Engineer: The target is a HEAT repeat domain-containing protein from a Clostridiaceae bacterium: MFAVTVQKVEKWAQKKKINKLISKGLSSDNKEVRIAAISALGKCGDESAMHQLIGLLRDPDADIRCAVVEALGTMANPRSLEFVKQAMNNESDEKVREKAKWAVNQIREKIAKIEKE

The starting nanobody, numbered sequentially along its chain, is: EVQLVESGGGLVQAGGSLRLSCVASGISLRDAYLAWYRQPPGNERDWVATIYKRGTSYADSVKGRFTVSRDNAKNTLYLQMNSLEPEDTATYYCWDILGNIWGQGTLVTVSS

The two are predicted to dock like this:
């Protein structure tokens, strides 16, 4: 009955409702809602969120791919590095490729920080 | 074409064990990134375990009880489930993360 909105996604993000972000945010027909959910998942750091984002790296929509690589870079989970590097190397869209490069650098910085500790 | 087929589910008493299999075709498990997920009745799919090229990771709820492994010669992913609890009752799926391909699932029912 009620459509999922960006505001609802933002509330779920603040309350760490990961399952709702995945089941209702990522599945929305509204692209703005999907992008908001992708961004929210990047901030949570959850392993299941990372897997959902990795599964979207080959989305046919360049705007979605761009949001996904940005979310993975924000999350900076070391296990995602190989996936983001592969996406960067295979990416044909210049904007997405530049964001993927940024994301690789963020993840590498996180790895370097962990190795010093 | 990539296909994943789970098997090994069934009815087991609490405290028991099961081993699930996921046979892959159309991809080599040596190069694949696969995970186990489960869907309890009436609920959403929950992450269980992931096997990477190097290492594994597990959801907190299954750490110490479940072990993921693979046999590259048989192109098969395994989930060894020990000390099963009724809360482990679910349909278990394997998922090719990069290819975004799911198996059909295998039902595990744990009776008290």
């Amino acid at each position: 009955m009620f459509a999922v909105t960006v505001q609802k996604v933002e509330k779920w993000a603040q309350k760490k409702k990961i399952n709702k972000l995945i089941s209702k945010g990522l599945s929305s027909d509204n692209k703005e809602v999907r992008i908001a959910a992708i961004s929210a998942l990047g901030k949570c750091g959850d392993e299941s969120a990372m897997h959902q984002l990795i599964g979207l790296l080959r989305d046919p929509d360049a705007d979605i791919r761009c949001a996904v690589v940005e979310a993975l870079g924000t999350m900076a989970n070391p296990r995602s590095l190989e996936f983001v590097k592969q996406a960067m190397n295979n990416e044909s869209d210049e904007k997405v490729r530049e964001k993927a490069k940024w994301a690789v650098n963020q993840i590498r910085e996180k790895i370097a920080k962990i190795e010093k500790e | 074409e990539v296909q994943l087929v789970e098997s090994g589910g069934g009815l087991v008493q609490a405290g028991g064990s099961l081993r699930l299999s996921c046979v892959a075709s159309g991809i080599s498990l040596r190069d694949a990134y696969l995970a186990w997920y489960r869907q309890p009745p009436g609920n959403e799919r929950d992450w269980v375990a992931t096997i990477y090229k190097r290492g594994t990771s597990y959801a907190d709820s299954v750490k110490g009880r479940f072990t993921v492994s693979r046999d590259n010669a048989k192109n098969t992913l395994y989930l060894q489930m020990n000390s099963l609890e009724p809360e482990d009752t679910a349909t278990y799926y394997c998922w090719d993360i990069l290819g975004n391909i799911w198996g059909q699932g295998t039902l595990v029912t744990v009776s008290s």

Analyst: Every structure and effect on binding here is a computed prediction, presumably a reasonable guess, and none is measured.

Engineer: Is the variant with the binder's Asn100 to His worse at binding than the starting design, our reference?

Analyst: Yes, it's predicted to be far worse. Asn100, in CDR3, only grazes the target's Gly55, and with His the binder has no reliable placement. So light a contact doesn't explain so large a loss.

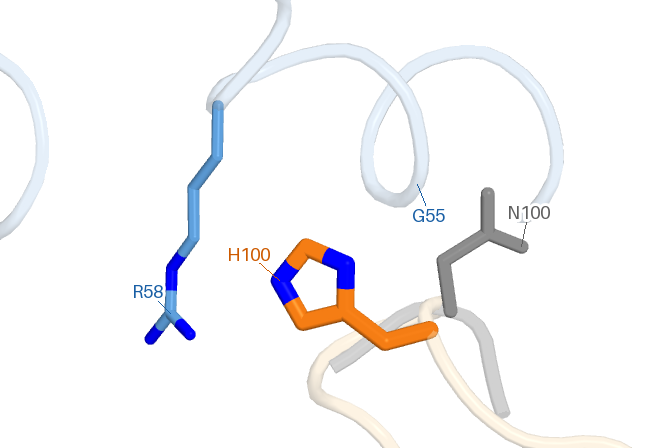
Asn100 to His near target Gly55 and Arg58, overlaid on the reference pose, with the old side chain gray, the new one orange and target residues blue. Throughout, dashed lines are the polar contacts of just the one model drawn; only those that persist from model to model count as bonds in the text.

Engineer: Which direction does binding move with the substitution Leu98 to Val, also in CDR3?

Analyst: Downward, in the prediction. Leu98 rests against the target's Ile54 and Phe83, while Val leaves the pose uncertain. The shorter side chain may not reach that hydrophobic patch.

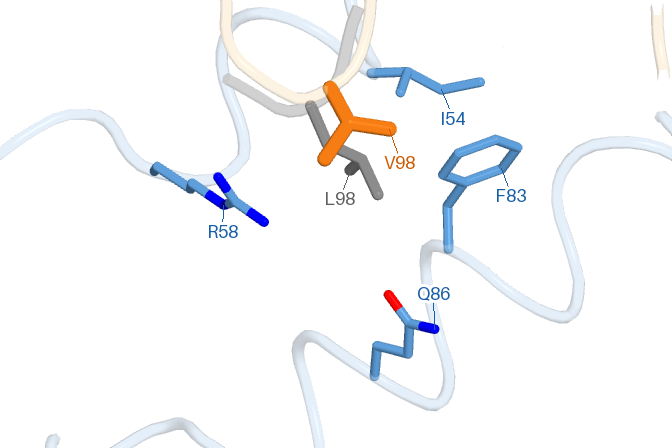
Leu98 to Val, with target Ile54, Arg58, Phe83 and Gln86.

Engineer: Would Ser57 to Ala, in CDR2, leave the nanobody binding any differently?

Analyst: Yes, it's expected to bind far more weakly. Ser57 hydrogen-bonds to the target's Glu47, and the Ala variant finds no convincing pose, perhaps for want of that hydroxyl.

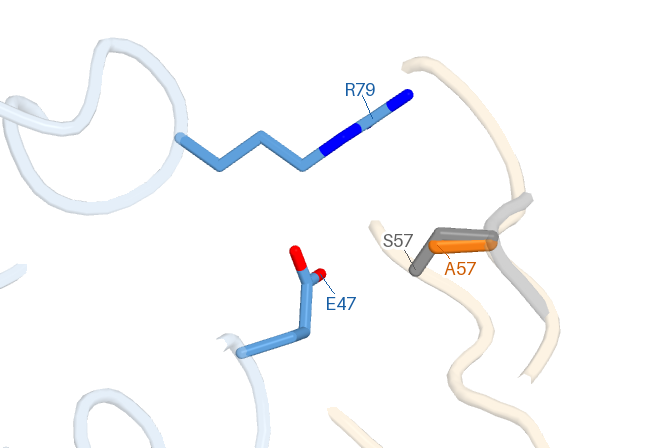
Ser57 to Ala on the reference pose, with target Glu47 and Arg79.

Engineer: Does Ser57 to Asn strengthen binding?

Analyst: No, predicted binding gets much weaker, and the pose is again uncertain. Asn can form hydrogen bonds too, so the bond to the target's Glu47 probably depends on serine's size and geometry.

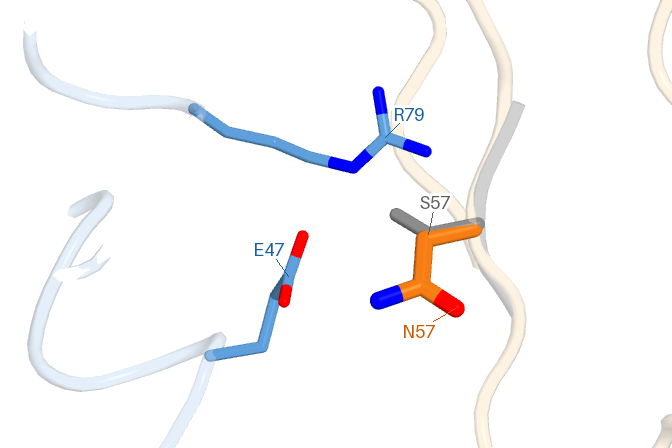
Ser57 to Asn on the reference pose, with target Glu47 and Arg79.

Engineer: Would Tyr52 to Trp, in CDR2, hurt how the binder sticks?

Analyst: Yes, it's predicted to hurt. Tyr52 hydrogen-bonds to the target's Glu47 and lies against its Met50, His51 and Arg79. Trp keeps only the Arg79 contact, suggesting that the larger ring fits poorly.

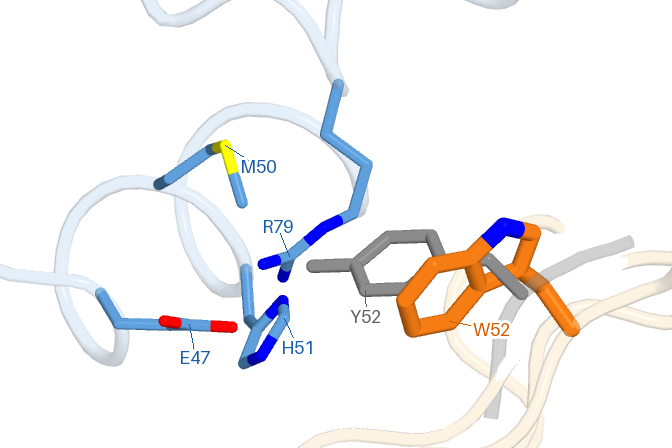
Tyr52 to Trp, with target Glu47, Met50, His51 and Arg79.

Engineer: True or false: Tyr33 to Trp, in CDR1, strengthens binding.

Analyst: False; predicted binding gets far weaker. Tyr33 lies against the target's Phe83, whereas Trp gives no dependable arrangement. The double ring may be too bulky here.

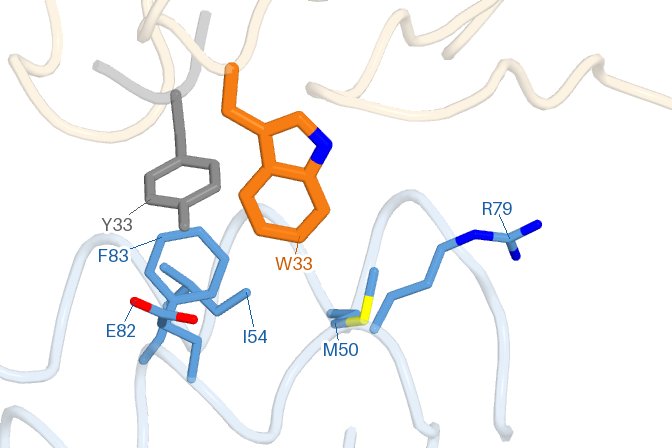
Tyr33 to Trp, with target Met50, Ile54, Arg79, Glu82 and Phe83.

Engineer: Is the variant with Gly55 to Asp, in the binder's CDR2, worse at binding than the reference?

Analyst: No, it's predicted to be better and becomes the reference. Gly brushes the target's Arg79, while Asp makes no lasting contact, so the benefit seems indirect. The binder's Tyr37 gains a hydrogen bond to target His51, and binder Tyr52 leaves target Glu47 and His51 to touch and hydrogen-bond with target Glu82. Binder Trp47 no longer rests on target Ser48.

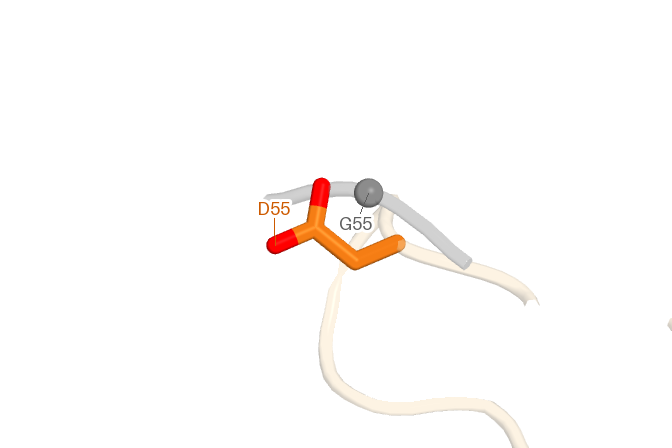
The binder's Gly55 to Asp, with no target residue close enough to draw.

Engineer: Which direction does binding move with Tyr52 to Lys?

Analyst: Sharply downward, as modelled. Tyr52 now sits against the target's Glu82 and Phe83. With Lys the binder adopts a different pose, placing that positive charge against the target's likewise positive Arg34. The ring probably helps hold the reference pose.

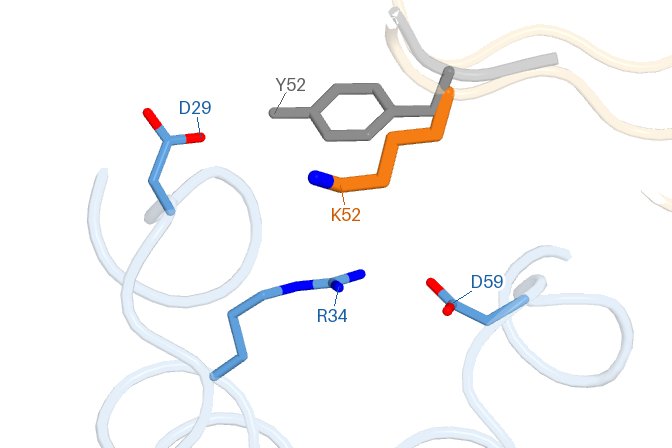
Tyr52 to Lys, with the old binder laid onto the new pose near target Asp29, Arg34 and Asp59.

Engineer: Would the substitution Thr50 to Ser, in CDR2, leave it binding any differently?

Analyst: Yes, it's expected to bind more strongly, and Ser50 joins the reference. Thr hydrogen-bonds to the target's His51, whereas Ser only skims His51 and Glu47. Binder Tyr33 gains a hydrogen bond to that histidine, while binder Tyr37 loses one to target Ser48. Removing the methyl may let neighbouring residues settle better.

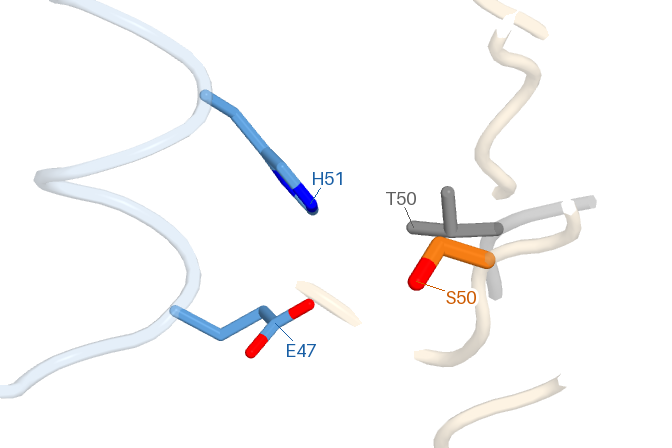
Thr50 to Ser, with target Glu47 and His51.

Engineer: Does Trp95 to Tyr, in CDR3, strengthen binding?

Analyst: No, computed binding gets weaker. Trp95 presses against the target's His51 and Gln52, but Tyr just reaches Gln52. A new backbone hydrogen bond between binder Leu98 and target Arg58 apparently can't replace the broad ring.

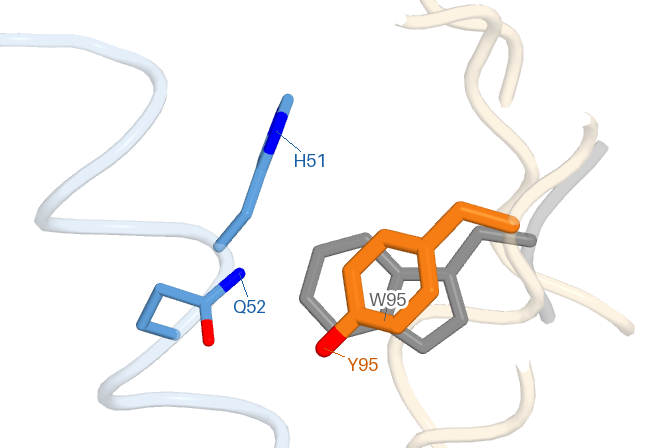
Trp95 to Tyr, with target His51 and Gln52.

Engineer: Would Ala35 to Tyr, in CDR1, hurt binding?

Analyst: Yes, it's predicted to hurt greatly. Ala35 lightly touches the target's His51, and Tyr leaves no trustworthy pose. There is probably no room for a ring.

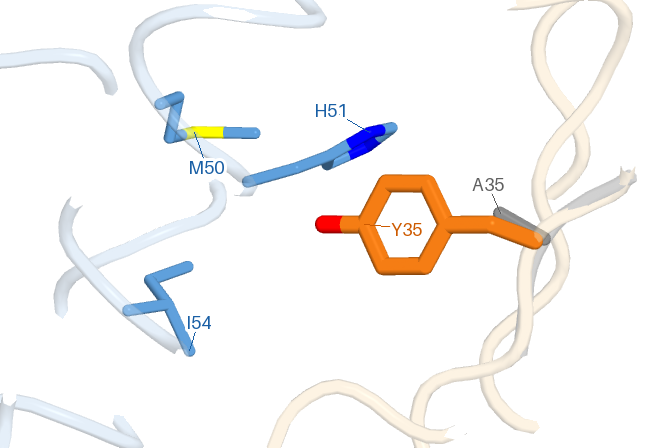
Ala35 to Tyr on the reference pose, with target Met50, His51 and Ile54.

Engineer: True or false: Tyr52 to Phe strengthens binding.

Analyst: False; predicted binding is essentially unchanged, so Tyr stays. Phe loses the hydrogen bond to the target's Glu82 but still lies against Glu82 and Phe83, suggesting that the ring matters more than the hydroxyl.

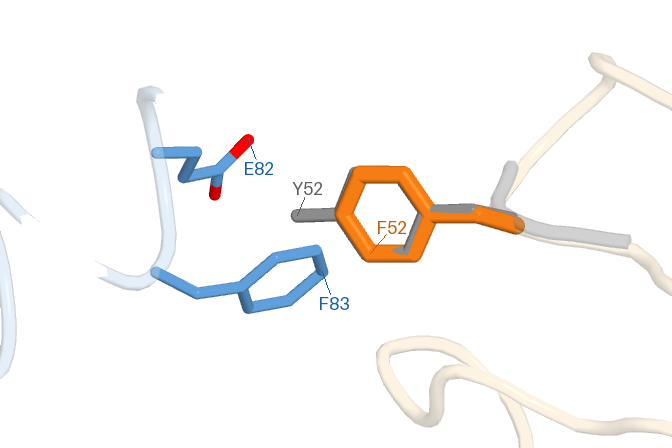
Tyr52 to Phe, with target Glu82 and Phe83.

Engineer: Is the Ser50 to Asn variant worse at binding than the reference?

Analyst: Yes, far worse in the prediction. Serine's light contacts with the target's Glu47 and His51 give way to an uncertain pose. Since Ser also beats Thr, this position seems to favor a small side chain.

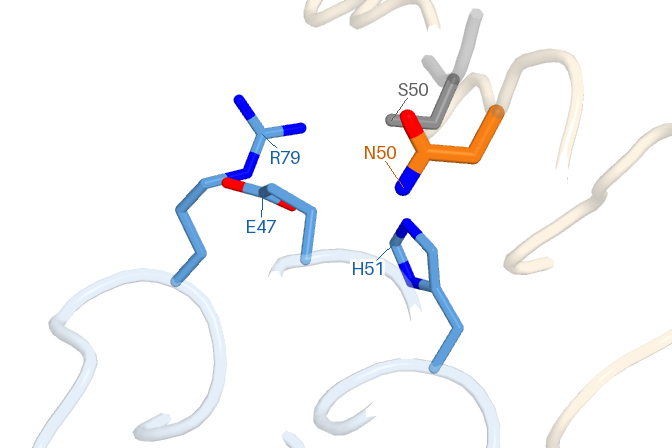
Ser50 to Asn, with target Glu47, His51 and Arg79.

Engineer: Which direction does binding move with Tyr33 to Gln?

Analyst: Steeply downward, as computed. Tyr33 hydrogen-bonds to the target's His51 and nestles against His51, Ile54 and Phe83, of which Gln keeps only Phe83. Contacts shift elsewhere, including new hydrogen bonds from binder Tyr37 and Ser50 to target Ser48 and Glu47 respectively, but these apparently can't make up for the ring.

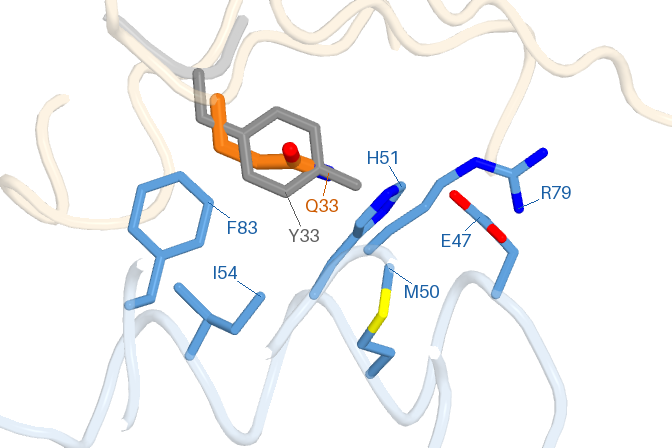
Tyr33 to Gln, with target Glu47, Met50, His51, Ile54, Arg79 and Phe83.

Engineer: Would Leu98 to Arg leave it binding any differently?

Analyst: Yes, it's expected to bind much more weakly. Leu98 touches the target's Phe83, while Arg finds no stable partner, and binder Trp95 loses target Gln52. A charge likely suits this hydrophobic spot poorly.

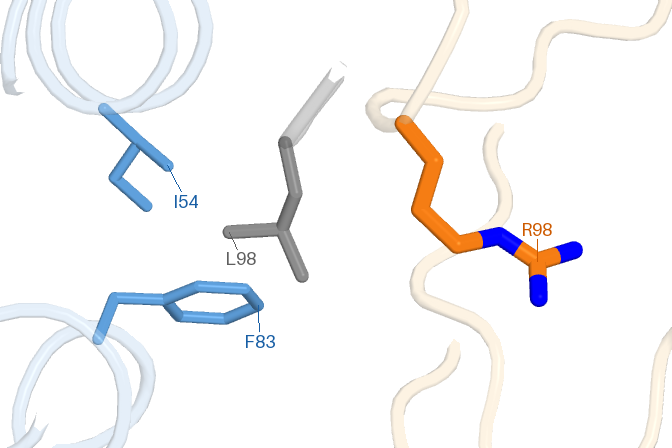
Leu98 to Arg, with target Ile54 and Phe83.

Engineer: Does the substitution Ala35 to Asn strengthen binding?

Analyst: No, modelled binding gets far weaker. Ala's faint contact with the target's His51 gives way to an unresolved pose, as with Tyr. Even modest extra bulk may be too much.

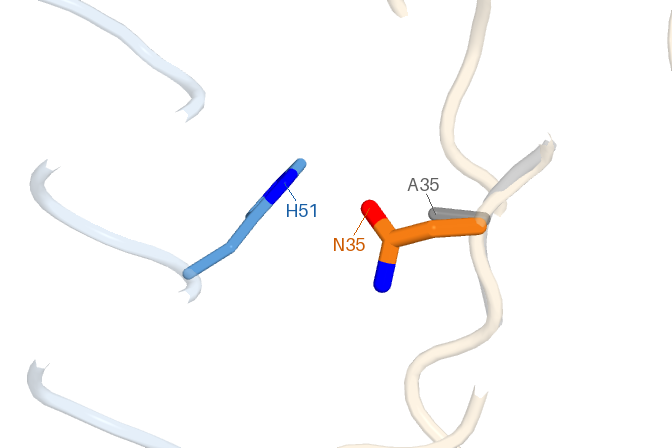
Ala35 to Asn on the reference pose, with target His51.

Engineer: Would Tyr33 to Phe hurt how the binder sticks?

Analyst: No, it's predicted to help, and Phe33 joins the reference. It drops the hydrogen bond to the target's His51 but stays against His51, Ile54 and Phe83. Binder Leu98 regains target Ile54, and binder Asn100 settles onto target Gly55. A plain ring may suit this largely nonpolar patch better.

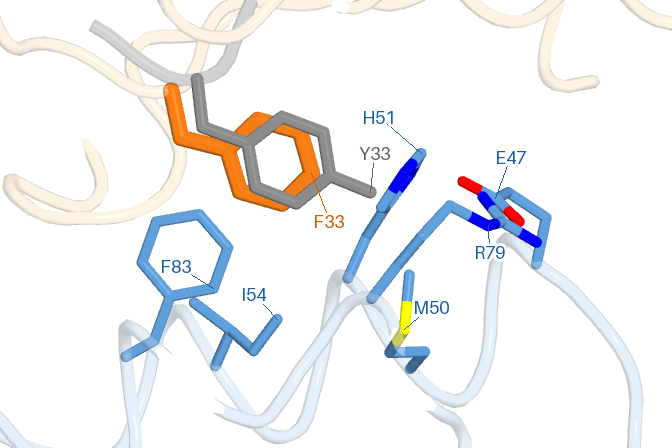
Tyr33 to Phe, with target Glu47, Met50, His51, Ile54, Arg79 and Phe83.

Engineer: True or false: Gly99 to Glu, in CDR3, strengthens binding.

Analyst: False; predicted binding is about the same, so Gly stays. A glancing contact with the target's Arg58 becomes a salt bridge, whose benefit may be offset by the cost of shedding water from the charges.

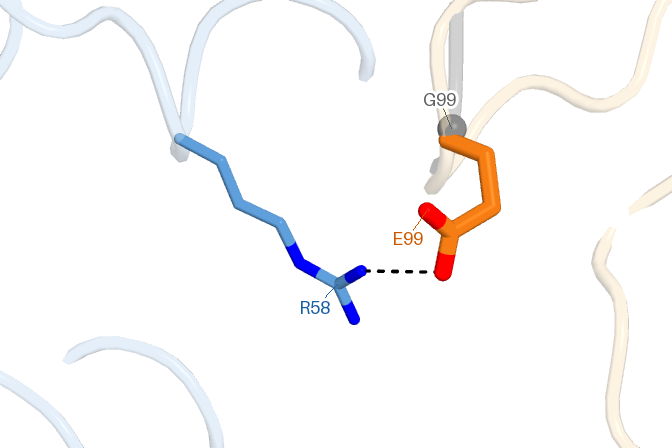
Gly99 to Glu, with target Arg58.

Engineer: Which design comes out best overall?

Analyst: The one carrying Gly55 to Asp, Thr50 to Ser and Tyr33 to Phe. It has a confidently modelled interface and is predicted to bind far better than the start: EVQLVESGGGLVQAGGSLRLSCVASGISLRDAFLAWYRQPPGNERDWVASIYKRDTSYADSVKGRFTVSRDNAKNTLYLQMNSLEPEDTATYYCWDILGNIWGQGTLVTVSS

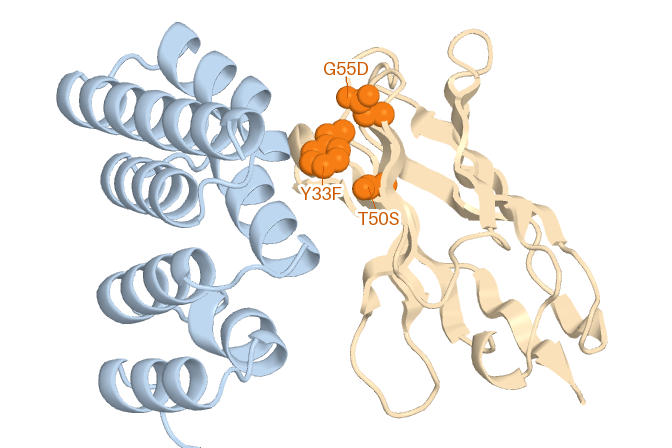
The whole final complex, with the target pale blue, the binder pale orange and side chains that differ from the start as orange spheres.

Engineer: What does this target want from a binder?

Analyst: The predictions favor aromatic and hydrophobic side chains around the target's His51, Ile54 and Phe83. The binder's Phe33, Tyr37, Trp47, Trp95 and Ile97 surround that histidine, while its Tyr52 and Leu98 meet target Phe83. Among the options tried in the binder, the predictions prefer Phe at 33, Tyr or Phe at 52, Trp at 95 and Leu at 98. They also favor small residues, Ala at 35 and Ser at 50 and 57, along with Asp at 55 and Asn at 100.

They argue against enlarging those small residues, placing Trp at 33 or 52, or trading a ring or Leu98 for a flexible polar or charged side chain. An added hydrogen bond or salt bridge doesn't by itself ensure better predicted binding.